# Tuning an antibody against a DnaJ domain-containing protein

The starting design is an antibody Fv seated on a mostly helical surface of a DnaJ domain-containing protein from Desulfobacteraceae. Every structure and binding outcome here is a computed prediction, not a measurement.

Target: MLKSYLVLGLSLDATDQEIRKKYLQLVKAYSPEKTPETFKEITTAYESIKDQRSRAETELFSALKNMETSETLKSLAAYIKVKRRNPGLQELLNAIN

Starting design: VH: QVQLQESGPGLVKPSETLSLTCTVSGFFVSSGNWHWVRQAPGKGLEWLGVIDNGGSTSYNTPFTSRLTISVDTSKNQFSLKLSSVTAADTAVYYCARDGGDYFDHWGQGTLVTVSS VL: EIVLTQSPDFQSVTPKEKVTITCRASQSVTMLLHWYQQKPDQSPKLLIKHATTLLSGIPSRFSGSGSGTDFTLTINSLEAEDAATYYCQQYIDEPVTFGQGTKLEIK

H: and L: mark heavy- and light-chain residues, and target residues have no prefix. Numbering is sequential along each chain.

In CDR-H3, the backbones of H:Gly99 and H:Gly100 hydrogen-bond to Lys50 and Arg20 respectively, while H:Tyr102 bonds to Glu47 and Lys50. L:Thr30 and L:Met31 rest against Pro32 and Phe39. Salt bridges join L:Lys49 to Glu47 and L:Asp93 to Lys28. This design is the first baseline, and any variant predicted to improve on the baseline replaces it.

## 1. L:T30N

Does the L:T30N variant hold onto the target as well as before?

Prediction: No, far less well.

L:Thr30 lies against Pro32 and Phe39, a nonpolar patch that may suit threonine's methyl group better than an amide. The variant cannot be placed reliably, so its contacts are unknown.

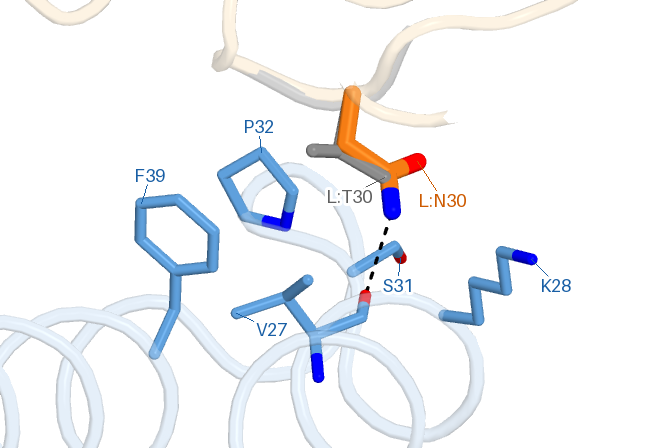
L:T30N near Pro32 and Phe39, with the old side chain gray, the new one orange and target residues blue. Each close-up shows one of several predicted models, with close polar atoms joined by dashes; the discussion ignores those that don't recur across predictions.

## 2. H:D101T

Might H:D101T bind more poorly?

Prediction: No; it should bind far better.

H:Asp101 grazes Arg20 and Tyr23, whereas threonine brushes Arg20 and Leu24. H:Asp98 gains a salt bridge to Arg20, although L:Lys49 now sits near the like-charged Lys50. Shedding a charge beside nonpolar residues may help. This variant becomes the baseline.

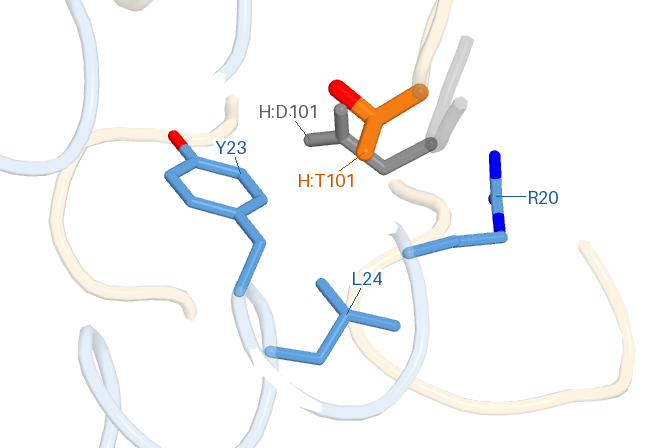
H:D101T beside Arg20, Tyr23 and Leu24.

## 3. H:N53S and L:M31L

How do H:N53S and L:M31L rate together?

Prediction: Neutral, most likely.

H:Asn53 hydrogen-bonds to Asp16 and Gln17, and the shorter serine keeps only Gln17. Leucine, also hydrophobic, covers Pro32 and Phe39 as methionine does. The baseline stands.

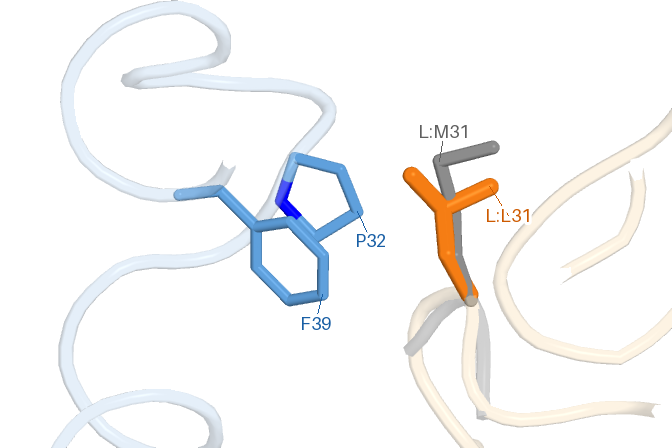
L:M31L beside Pro32 and Phe39.

## 4. H:G99Q and L:T30L

With H:G99Q and L:T30L, does the antibody hold on as well?

Prediction: No, its hold is much weaker.

Both substitutions add bulk, one at the backbone bond to Lys50 and the other against Pro32 and Phe39. No dependable pose emerges to show which matters.

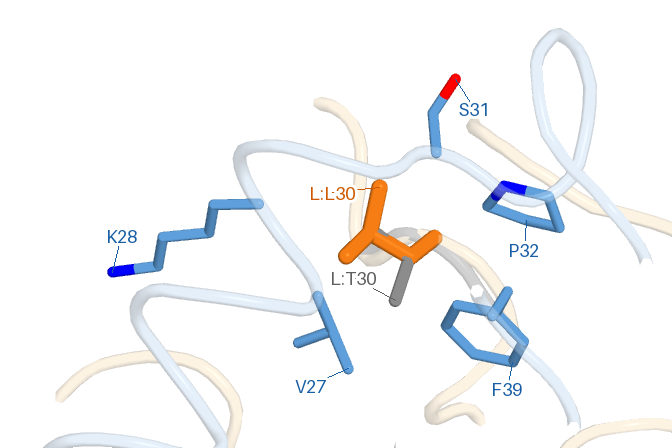
L:T30L near Pro32 and Phe39, with the variant overlaid on the baseline's pose.

## 5. H:G100E and L:T30Y

Might H:G100E with L:T30Y weaken binding?

Prediction: Yes, much poorer binding is expected.

A charged side chain replaces the glycine bonded to Arg20, and a large ring replaces the threonine beside Pro32. Crowding is plausible, but the pose is too uncertain to tell.

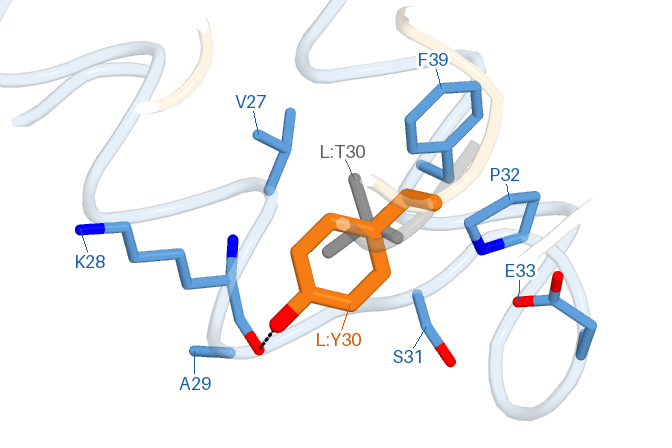
L:T30Y near Pro32, Glu33 and Phe39.

## 6. H:N53S and H:R97N

What is the verdict on H:N53S with H:R97N?

Prediction: Beneficial, most likely.

H:Ser53 again keeps only the Gln17 bond, and H:Asn97 gives up arginine's faint contact with Arg53. Arg20 loses its bridge to H:Asp98 but regains a backbone bond from L:Tyr91, while L:Thr30 leaves Phe39. The L:Lys49 approach to Lys50 disappears, as it also does in neutral variant 3. Neither substitution can be credited alone, and both enter the baseline.

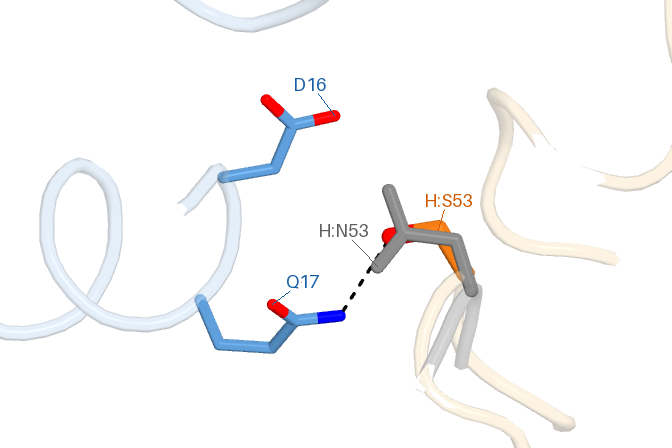
H:N53S beside Asp16 and Gln17.

## 7. H:G99F

Does H:G99F keep the baseline's grip?

Prediction: No, it holds on far less well.

Phenylalanine retains the backbone bond to Lys50 and adds packing there. However, H:Ser31, H:Tyr102 and L:His50 lose their packing against Gln52, Glu47 and Thr43 respectively. In this pose, the ring seems to fit at its neighbors' expense.

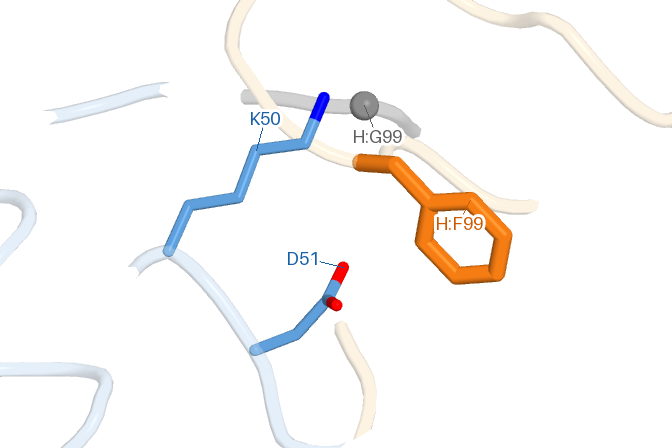
H:G99F beside Lys50 and Asp51.

## 8. H:G100A

Should poorer binding be expected from H:G100A?

Prediction: Yes, far poorer.

Alanine keeps the Arg20 bond and meets Tyr23 and Tyr46, but H:Gly99 loses Lys50 and H:Ser31 loses Gln52. Even a methyl group appears to disturb how the loop sits.

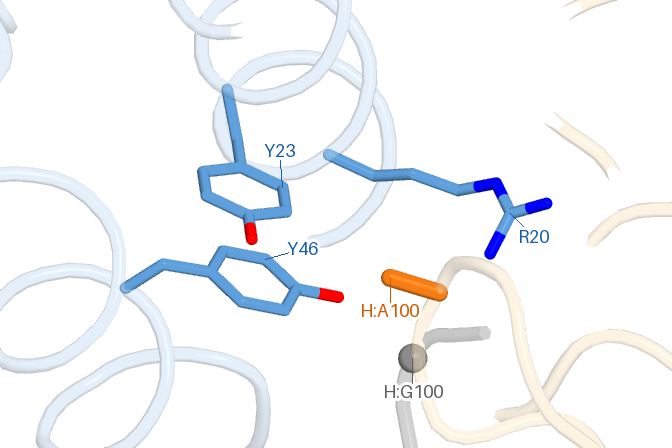
H:G100A among Arg20, Tyr23 and Tyr46.

## 9. H:G100P, L:T30A and L:I92P

How do H:G100P, L:T30A and L:I92P rate as a set?

Prediction: Very harmful, most likely.

The original residues contact Arg20, Pro32 and Lys28 respectively. Proline restricts the backbone and removes its hydrogen-bond donor, so two loops may be distorted, though no trustworthy pose is available to check.

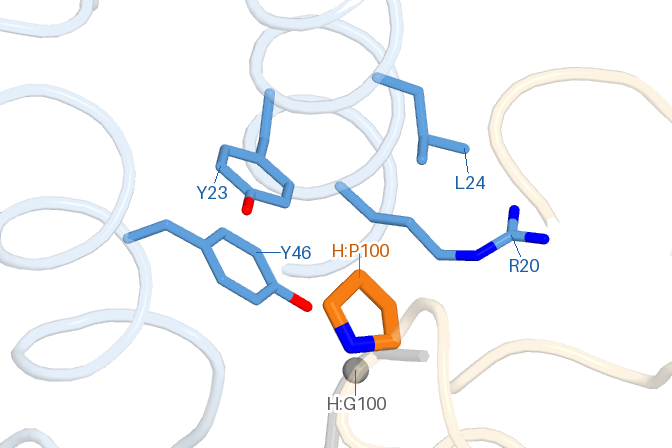
H:G100P near Arg20, Tyr23, Leu24 and Tyr46.

## 10. H:S31Y, H:D52K and L:I92V

Does a variant with H:S31Y, H:D52K and L:I92V hold on as well?

Prediction: No, much less well.

H:Tyr31 trades serine's Gln52 hydrogen bond for broader packing and a backbone bond to Arg53. H:Lys52 loses aspartate's contact with Gln17, and the shorter L:Val92 leaves Lys28 and only skims Leu24. H:Ser53 and H:Tyr102 also lose bonds to Gln17 and Lys50, so the losses probably outweigh the gains.

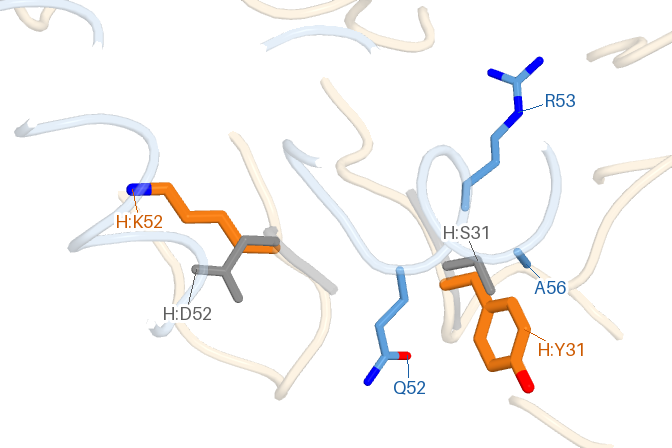
H:S31Y and H:D52K with Gln52, Arg53 and Ala56, the old binder overlaid on the new pose.

## 11. L:T52D

Might L:T52D bind less well?

Prediction: No; binding should be similar.

Neither residue makes lasting contact with the target, which probably explains why this CDR-L2 position tolerates a charge. The baseline keeps threonine.

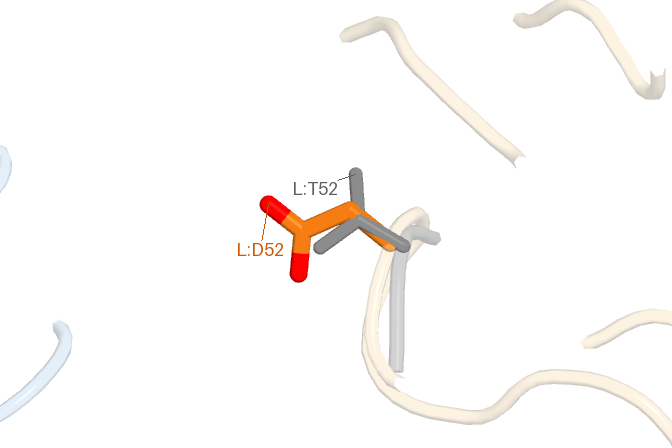
L:T52D, with no target residue close enough to draw.

## 12. H:G100Q and L:T30V

How does pairing H:G100Q with L:T30V affect binding?

Prediction: Strongly harmful, most likely.

Glutamine bonds to Tyr23 and lies against Tyr46 and Glu47, but forfeits glycine's bond to Arg20. Valine keeps Pro32 and adds Val27. Packing at Gln52, Glu47 and Thr43 is lost elsewhere, suggesting that the new contacts displace established ones.

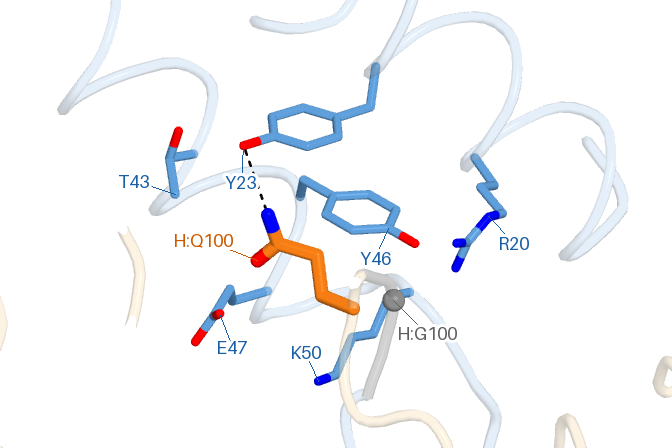
H:G100Q among Arg20, Tyr23, Tyr46 and Glu47.

## 13. H:S53G

Does H:S53G hold the target as firmly?

Prediction: No, it holds on less well.

Removing serine's side chain costs its hydrogen bond to Gln17. H:Asp52 switches from packing against Gln17 to bonding with it, apparently without making up the loss.

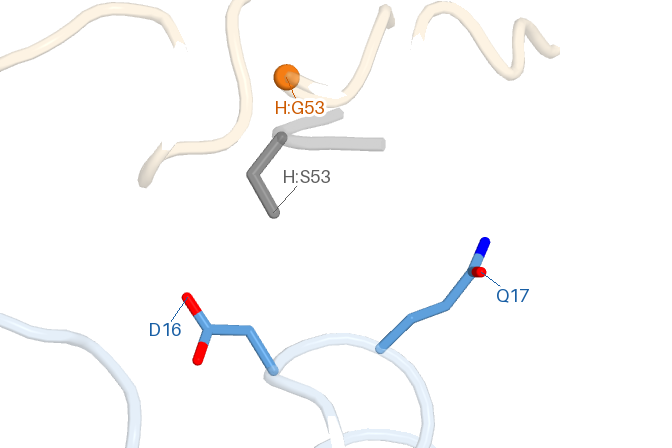
H:S53G beside Asp16 and Gln17.

## 14. H:G99W, H:H105W and L:M31Y

Might H:G99W, H:H105W and L:M31Y together weaken binding?

Prediction: Yes, far weaker binding is expected.

H:Trp99 leans on Lys50 and Asp51 without glycine's backbone bond, and H:Trp105 loses histidine's light touch on Arg53. L:Tyr31 keeps methionine's contacts, adding Pro36 and a bond to the Pro32 backbone. H:Tyr102 loses its Glu47 packing and Lys50 bond, perhaps displaced by the added bulk.

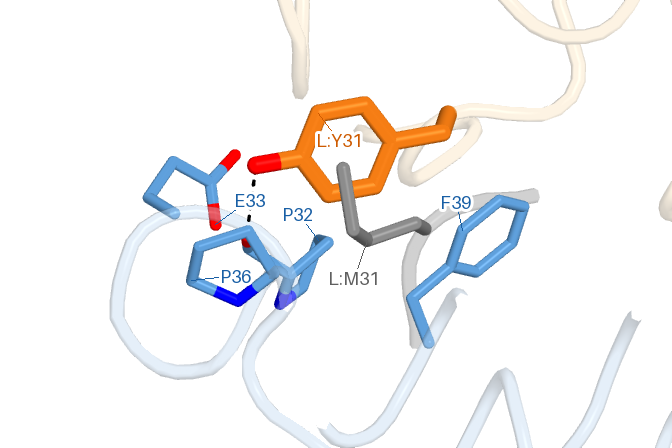
L:M31Y beside Pro32, Glu33, Pro36 and Phe39.

## 15. H:G32S, H:N97R and H:G99F

How do H:G32S, H:N97R and H:G99F rate together?

Prediction: Beneficial, most likely.

The pose shifts. H:Phe99 exchanges glycine's backbone bond for packing against Lys50, Asp51 and Ser54. H:Arg97 grazes Ser54 where asparagine has no regular partner, and H:Ser32, like glycine, makes no lasting contact. H:Phe27 moves from Arg53 to Ser54, Glu57 and Thr58, while H:Ser31 leaves Gln52.

Since H:G99F alone fares so poorly, one or both companions may permit a pose that accommodates the ring. All three are carried forward.

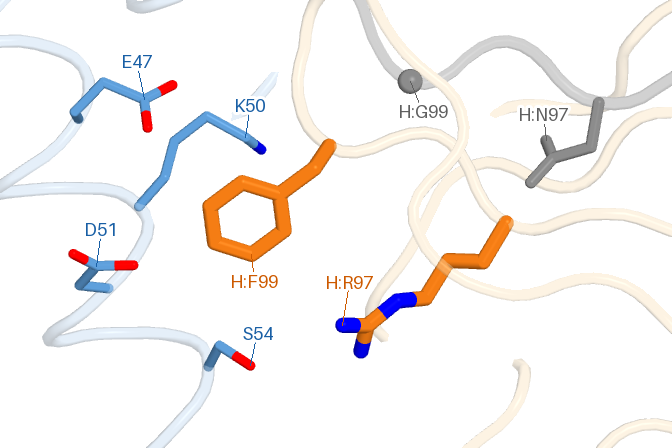
H:G99F and H:N97R near Glu47, Lys50, Asp51 and Ser54.

## The best design

Variant 15 ranks highest and is predicted to bind far better than the start, with a confidently modeled interface. It carries H:G32S, H:N53S, H:G99F and H:D101T, with H:Arg97 restored and the light chain unchanged.

Final design: VH: QVQLQESGPGLVKPSETLSLTCTVSGFFVSSSNWHWVRQAPGKGLEWLGVIDSGGSTSYNTPFTSRLTISVDTSKNQFSLKLSSVTAADTAVYYCARDFGTYFDHWGQGTLVTVSS VL: EIVLTQSPDFQSVTPKEKVTITCRASQSVTMLLHWYQQKPDQSPKLLIKHATTLLSGIPSRFSGSGSGTDFTLTINSLEAEDAATYYCQQYIDEPVTFGQGTKLEIK

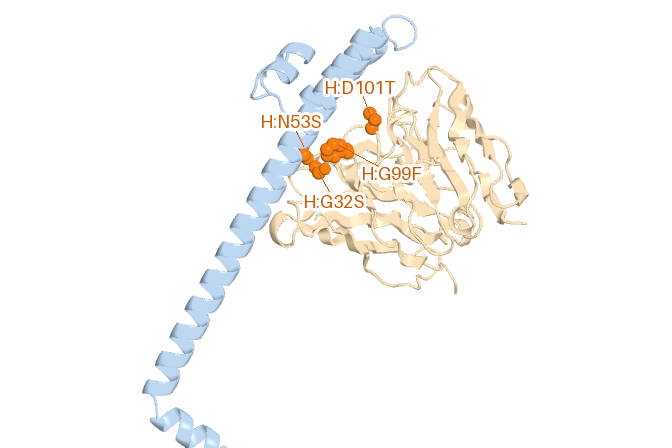
The final complex, with the target pale blue, the binder pale orange and side chains that differ from the start as orange spheres.

## What this target wants

In CDR-H3, the predictions favor H:Gly100 bonding to Arg20, threonine over aspartate at H:101, and H:Tyr102 against Glu47. H:53 suits a small polar side chain that reaches Gln17. In the shifted pose, aromatic residues line a target helix: H:Phe99 at Lys50, Asp51 and Ser54, H:Phe27 at Ser54, Glu57 and Thr58, and H:Phe28 at Leu60, Phe61 and Leu64.

On the light chain, they favor L:Thr30 and a hydrophobic L:31, methionine or probably leucine, over Pro32 and Phe39. The best model also keeps L:Ile92 against Lys28 and the salt bridges from L:Lys49 and L:Asp93, although no variant tests those two charges.

The predictions argue against replacing H:Gly100 or L:Thr30, with alanine and asparagine respectively the only replacements tested alone. They also disfavor bulk at H:99 unless the pose accommodates it, since a side chain can gain contacts while the interface as a whole loses.